# Mutations in a two-helix minibinder against a Bacillaceae cupin

A lone tryptophan, carried on a helix beside largely hydrophobic strands, marked the binding site on the target, a cupin from Bacillaceae. The binder was a 64-residue design with two helices. All structures and outcomes were computed rather than measured, with each effect obtained by comparing predicted interfaces.

Target sequence: MKLYQYAQRKTDSMLYQSYHFNTILSQTGDVKINYISLAPYDYAPKTEATIPKLLLIISGEGWIANSEGRIYVNFGEAVFWKAGEYVEFGSADGMTCISIEGFEISPDTWLQVLHKGTTSS

Starting binder sequence: SYEAQKAYLRRRVDANRALYESVRKRFEGNEAAVGAIEVVRPVIDENVSRLEGAIREVERAERQ

Structure prediction before any mutation:
Amino acid sequence: MKLYQYAQRKTDSMLYQSYHFNTILSQTGDVKINYISLAPYDYAPKTEATIPKLLLIISGEGWIANSEGRIYVNFGEAVFWKAGEYVEFGSADGMTCISIEGFEISPDTWLQVLHKGTTSS
Amino acid sequence: SYEAQKAYLRRRVDANRALYESVRKRFEGNEAAVGAIEVVRPVIDENVSRLEGAIREVERAERQ
């Protein structure tokens, strides 16, 4: 799991709706794009990523979970999971995301890596 | 056949480009999503580049 900065946080914009699940925006055999809206106290249950997944926070703020605990995430930030890693994220105040799933996603080539909280290998 | 392989790969190229346009149009005018749309573009560009390379390999094999 790696974190990235993909946008400058110039203006905080909160956009959330009544309770929503993932909505597939567009899909091919090579890539799937989802829109995810989390209401306050909503979360994505822990699930193993079957293919690489990039989650972009577009409004609001929340947390991502790993074996060491929860890491804070805000709009303009992204989270990447390799295939085989466990995906779990949520929000106390609500957040919206776009997720990109694909076999060949490699964000290190075009996103700035972020280091948050306790670093360990 | 080589023509079937190329046709399949071209359809995937078209599907990836249509996917990008669909996402872009969905969020047109949404300032909060602008940054995320810009991340979708390089993902699509890398996929298209890979597929176009595969088409060139089929074309190369066809000429032999």

Initially, binder helix 1 placed R12 and N16 against target D30, and L19, V23 and F27 along the strands. Helix 2 laid A36, V39, V40, P42 and V43 across target Y6, L56, I100 and W110. Each variant was made from the current lead and compared with it. Below, residues belong to the binder unless marked as the target's.

## 1. Positions 35 and 46

Mutating G to D at position 35 and E to S at position 46, both in helix 2, raised predicted affinity. G35 had grazed target Y6, whereas D35 rested against target Y6 and A7. S46 gave up a hydrogen bond to target W110, suggesting that this bond was dispensable. Both mutations were carried forward.

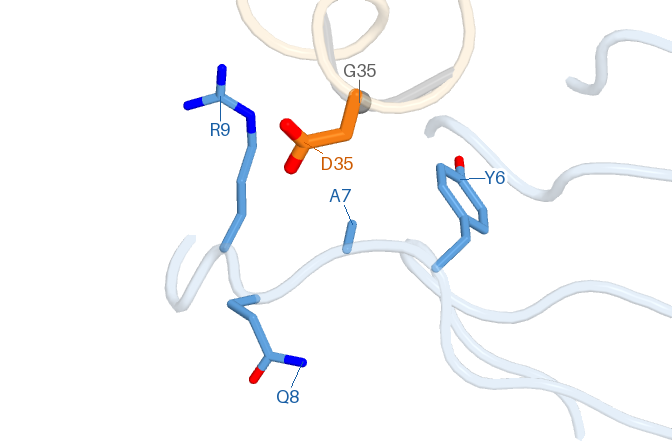
G to D at position 35 (old side chain gray, new orange), with target Y6, A7, Q8 and R9 in blue. Each close-up shows one of several predicted models, with close polar atoms joined by dashes; the discussion ignores those that don't recur across predictions.

## 2. Positions 12 and 15

In helix 1, R to H at position 12 and A to N at position 15 caused a large predicted loss. R12 had formed a salt bridge with target D30, and A15 had brushed target Q27. Shorter, mostly neutral histidine probably could not replace that bridge, although the variant had no reliable placement to inspect.

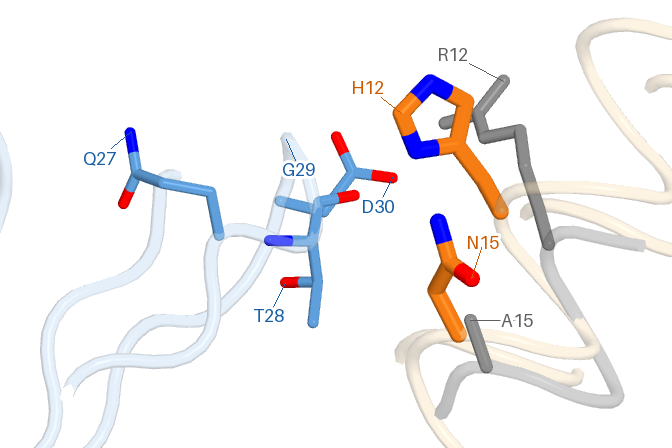
R to H at position 12 and A to N at position 15, with target Q27, T28 and D30.

## 3. Positions 35 and 50

With D to F at position 35 and R to H at position 50, predicted affinity was far lower, and the binding geometry became uncertain. Phenylalanine may have crowded target Y6 and A7, while histidine probably forfeited the salt bridges R50 had made with target D30 and E104.

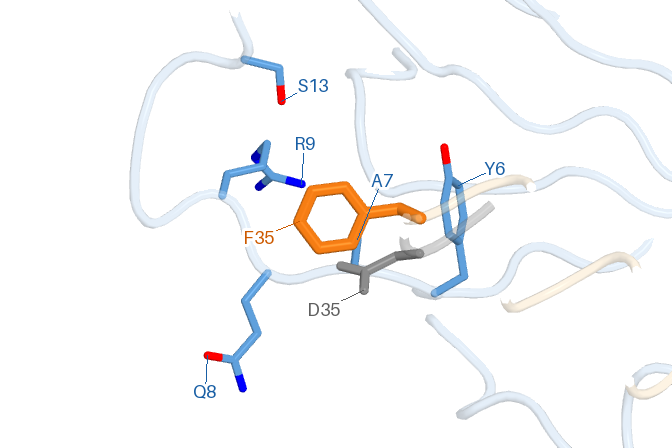
D to F at position 35, with target Y6, A7 and Q8.

## 4. Positions 27 and 42

F to Y at position 27 and P to L at position 42 produced a large predicted gain, and this variant became the current lead. Both kept their partners: target Y35 and I98 for position 27, and target W110 for position 42. Replacing proline plausibly regularized helix 2 and offered the tryptophan more hydrophobic surface, but the two mutations were not tested separately.

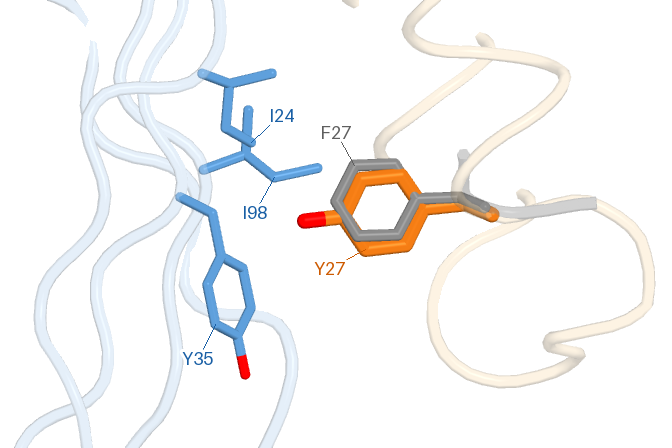
F to Y at position 27, with target I24, Y35 and I98.

## 5. Positions 12 and 19

R to E at position 12, paired with L to A at position 19, lowered predicted affinity sharply. No dependable complex emerged. Glutamate would be expected to repel target D30, the former partner of R12, and alanine to leave a gap where leucine had met target L25, Q27 and I33.

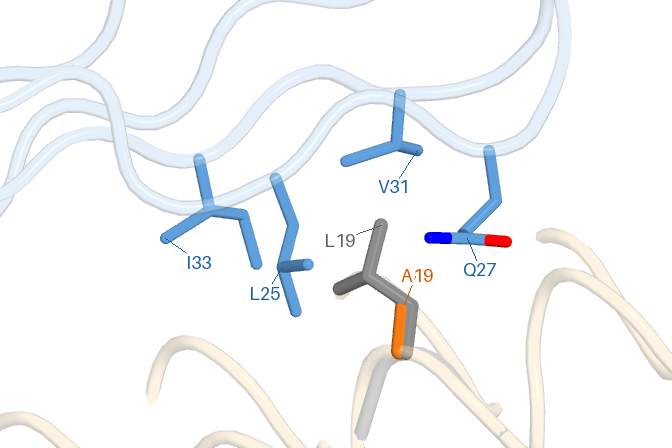
L to A at position 19, overlaid on the earlier pose, with target L25, Q27 and I33.

## 6. Positions 36 and 51

Changing A to L at position 36 and L to M at position 51 brought a large predicted loss and left the binder's placement unresolved. A36 had fitted against target Y6 and L56, perhaps with too little room for leucine. L51 had only skimmed target D30.

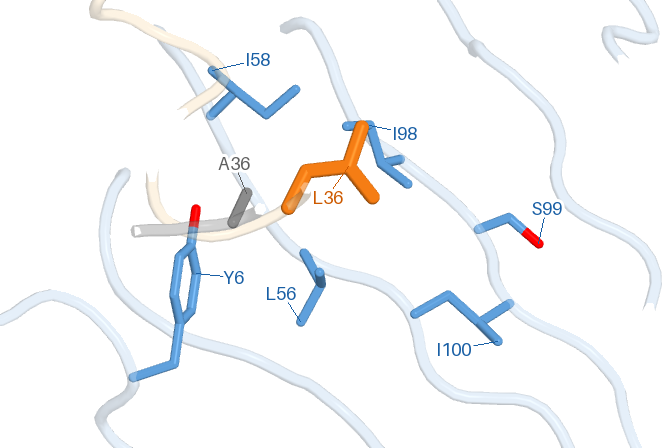
A to L at position 36, overlaid on the earlier pose, with target Y6, L56 and I58.

## 7. Positions 39 and 51

After V to M at position 39 and L to K at position 51, predicted affinity was much lower, with no credible docking. The longer methionine may have fitted poorly where valine met target Y6 and L56. Because L51 scarcely reached the target, lysine might instead have disturbed the binder's own packing.

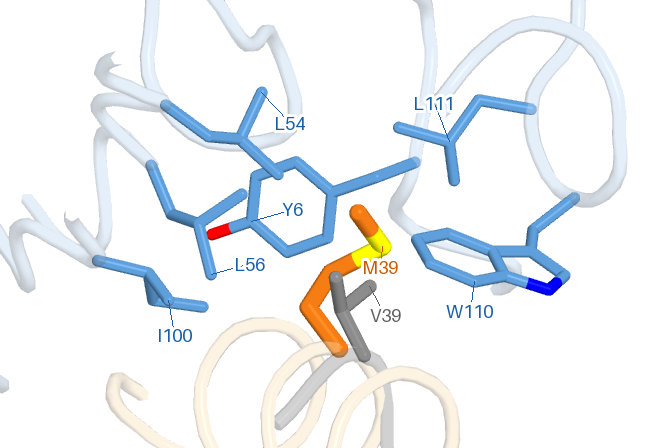
V to M at position 39, overlaid on the earlier pose, with target Y6, L56 and W110.

## 8. Positions 44 and 46

I to Y at position 44 and S to I at position 46 gave a large predicted loss. The original residues had only lightly touched target V31 and W110, respectively, and the variant could not be placed reliably. The contacts did not explain the result.

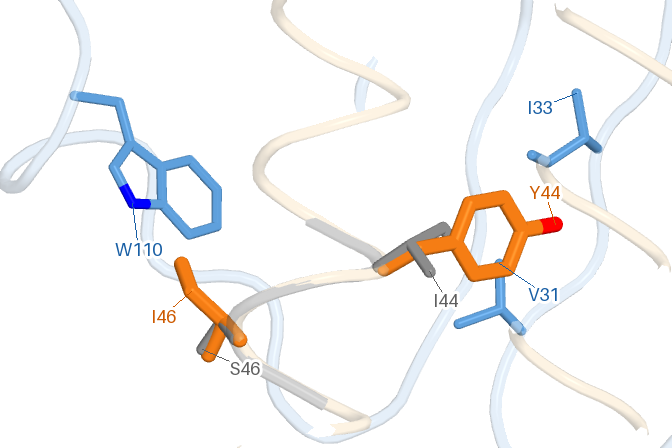
I to Y at position 44 and S to I at position 46, overlaid on the earlier pose, with target V31, I33 and W110.

## 9. Positions 33 and 50

The variant carrying A to L at position 33 and R to Y at position 50 had far lower predicted affinity and an uncertain orientation. A33 had lacked a consistent partner, whereas R50 had lain against target E104. Removing a positive charge beside that acid may have been costly.

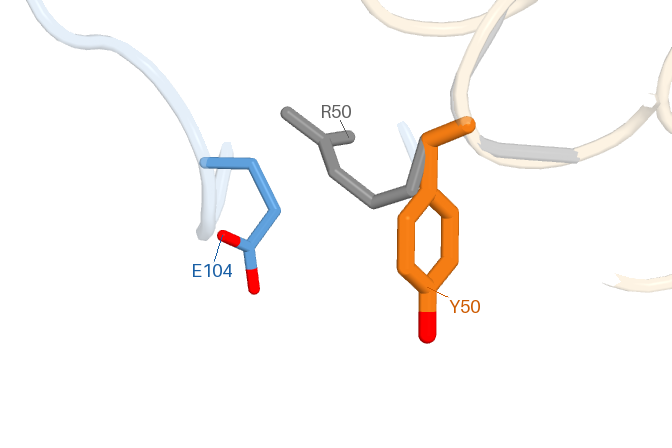
R to Y at position 50, overlaid on the earlier pose, with target E104.

## 10. Positions 37 and 50

I to A at position 37 and R to K at position 50 lowered predicted affinity. This happened even though K50 formed a salt bridge with target E104 and L19 gained contact with target V31. Alanine lost a marginal contact with target I98 and may have supported the binder's core less well.

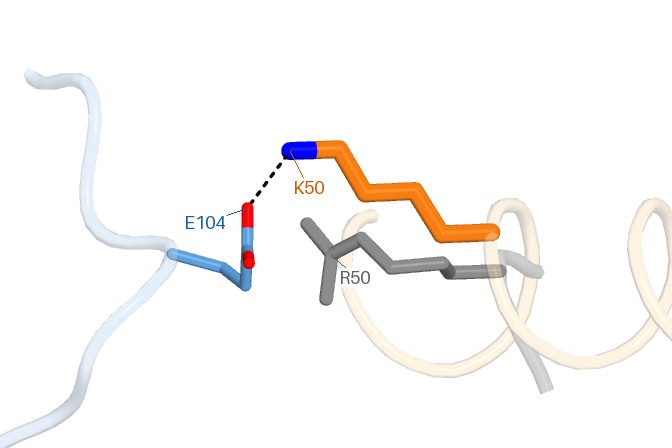
R to K at position 50, with target E104.

## 11. Positions 30 and 40

N to D at position 30 and V to I at position 40 left predicted affinity essentially unchanged, and neither was kept. Position 30, in the binder's loop, had no persistent target contact in either form. Isoleucine met target I33 and I100 as valine had, suggesting room for one more carbon.

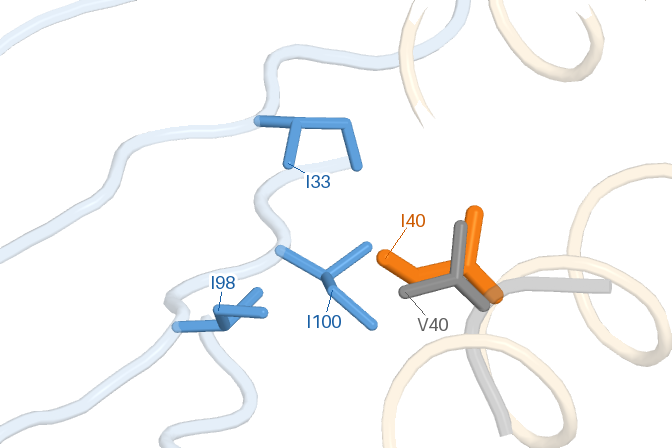
V to I at position 40, with target I33, I98 and I100.

## 12. Positions 27 and 32

Y to F at position 27 and A to R at position 32 yielded a predicted gain, and both entered the current lead. A32 had grazed target I58; arginine, early in helix 2, made a salt bridge with target D12 and a hydrogen bond to the backbone of target M14. F27 stayed against target Y35 and I98, while L19 added contacts with target T28 and V31. Either mutation could have contributed.

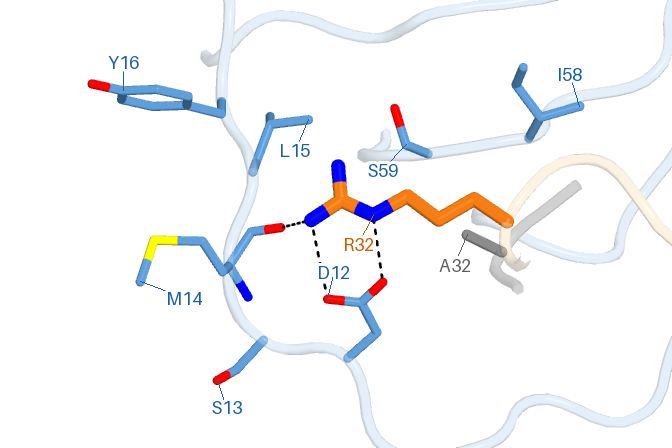
A to R at position 32, with target D12, M14 and I58.

## 13. Positions 37 and 40

Mutating I to G at position 37 and V to Y at position 40 led to a large predicted loss, without a trustworthy arrangement of the chains. Glycine, replacing a residue that just reached target I98, may have destabilized helix 2. Tyrosine was possibly too large for the space beside target I100.

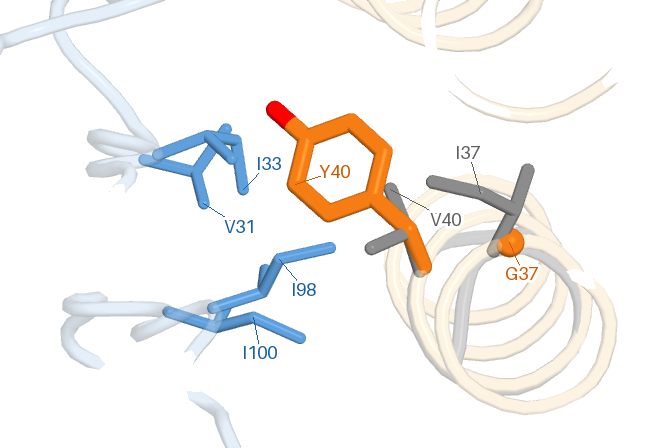
V to Y at position 40 and I to G at position 37, overlaid on the earlier pose, with target I33, I98 and I100.

## 14. Positions 23 and 52

With V to I at position 23 and E to Q at position 52, predicted affinity held level, and the current lead stood. I23 kept valine's contact with target I33 and extended to target L25 and S26, while position 52 remained without a regular partner. Broader contact brought no evident benefit.

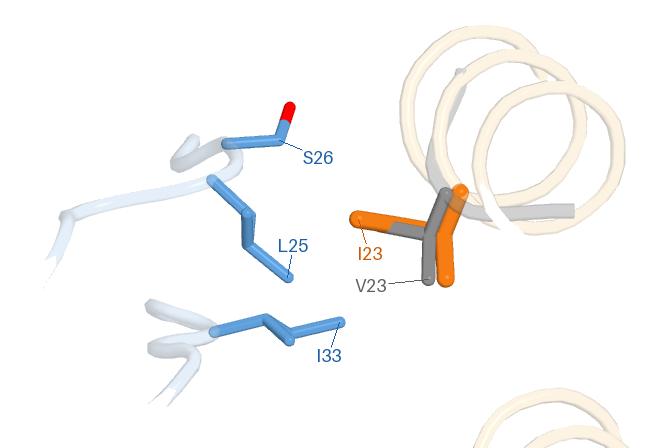
V to I at position 23, with target L25, S26 and I33.

## 15. Positions 32 and 35

R to A at position 32 and D to A at position 35 made little difference to predicted affinity and were not retained. The links to target D12 and M14 disappeared, while A35 still lay against target Y6 and A7. Neither charge therefore appeared essential.

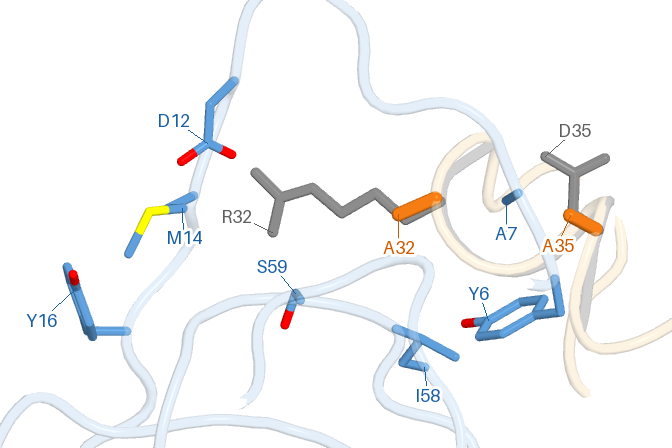
R to A at position 32 and D to A at position 35, with target Y6, A7, D12 and M14.

## 16. Positions 32 and 51

Combining R to A at position 32 with L to I at position 51 gave about the same predicted affinity, so the current lead remained. A32 traded the bonds to target D12 and M14 for glancing contact with target L15 and I58, again suggesting that those bonds added little. I51, like leucine, only brushed target D30.

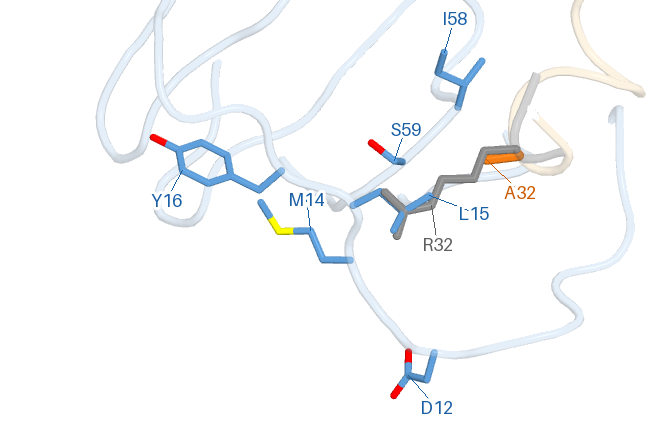
R to A at position 32, with target D12, M14, L15 and I58.

## 17. Positions 12 and 27

R to K at position 12 and F to W at position 27 resulted in a predicted loss. K12 preserved the bridge to target D30, and W27 still met target Y35 and I98. Elsewhere, R32 reached target Q17 and D35 engaged target Q8, but N16 lost its hydrogen bond to target D30 and A36 its packing against target L56. The larger ring may have shifted the binder.

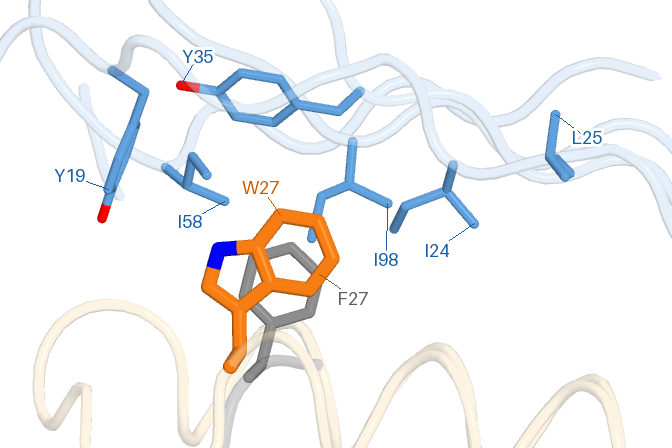
F to W at position 27, with target L25, Y35 and I98.

## 18. Positions 19 and 40

L to N at position 19 and V to W at position 40 made predicted affinity far lower, leaving no well-defined complex. L19 had spanned target S26, Q27, T28, V31 and I33, a patch probably ill suited to polar asparagine. Tryptophan may also have overfilled the space at target I100.

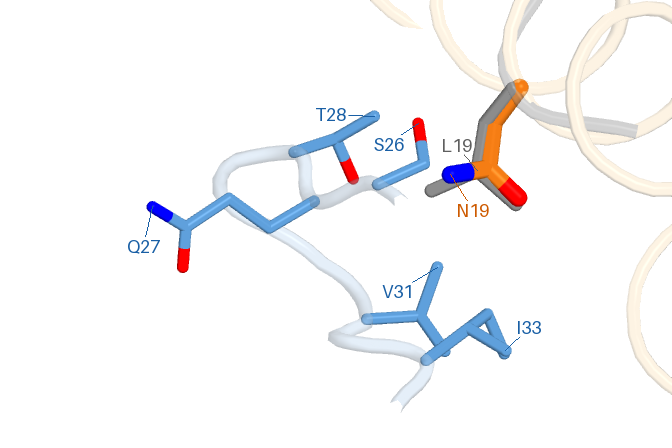
L to N at position 19, overlaid on the earlier pose, with target S26, Q27, T28, V31 and I33.

## The final design and what the predictions favored

Variant 12 was the best overall, with a confidently modelled interface and far higher predicted affinity than the start. It differed from the start by R32, D35, L42 and S46.

Final binder sequence: SYEAQKAYLRRRVDANRALYESVRKRFEGNERAVDAIEVVRLVIDSNVSRLEGAIREVERAERQ

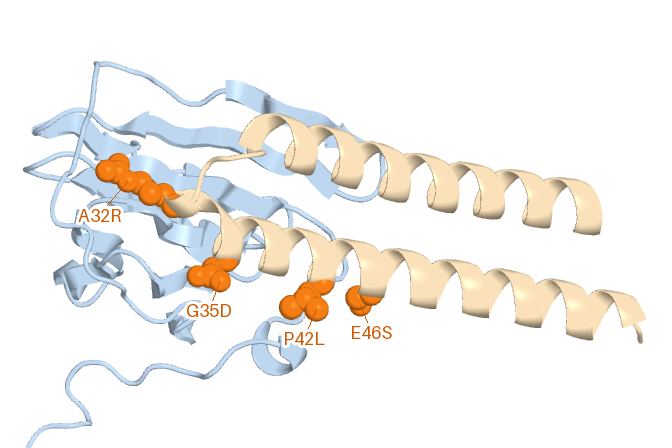
The whole final complex, with the target pale blue, the binder pale orange and side chains that differ from the start as orange spheres.

Because mutations came in pairs, preferences at single positions remained inferences. On helix 1, the predictions favored R12 and N16 facing target D30, leucine at position 19 over target V31 and I33, and phenylalanine at position 27 against target Y35 and I98. On helix 2, they favored compact hydrophobic residues at positions 36, 39 and 40 across target Y6, L56 and I100, leucine at position 42 beside the unvaried V43 on target W110, and arginine at position 50 near target E104. Isoleucine was tolerated at positions 23 and 40, and alanine at positions 32 and 35.

The predictions disfavored variants that removed the positive charge at position 12 or 50, made position 19 small or polar, shortened I37, or put tryptophan at position 27. They also argued against bulk along helix 2, whether from larger side chains at positions 36 and 39 or aromatic rings at positions 35, 40 and 44.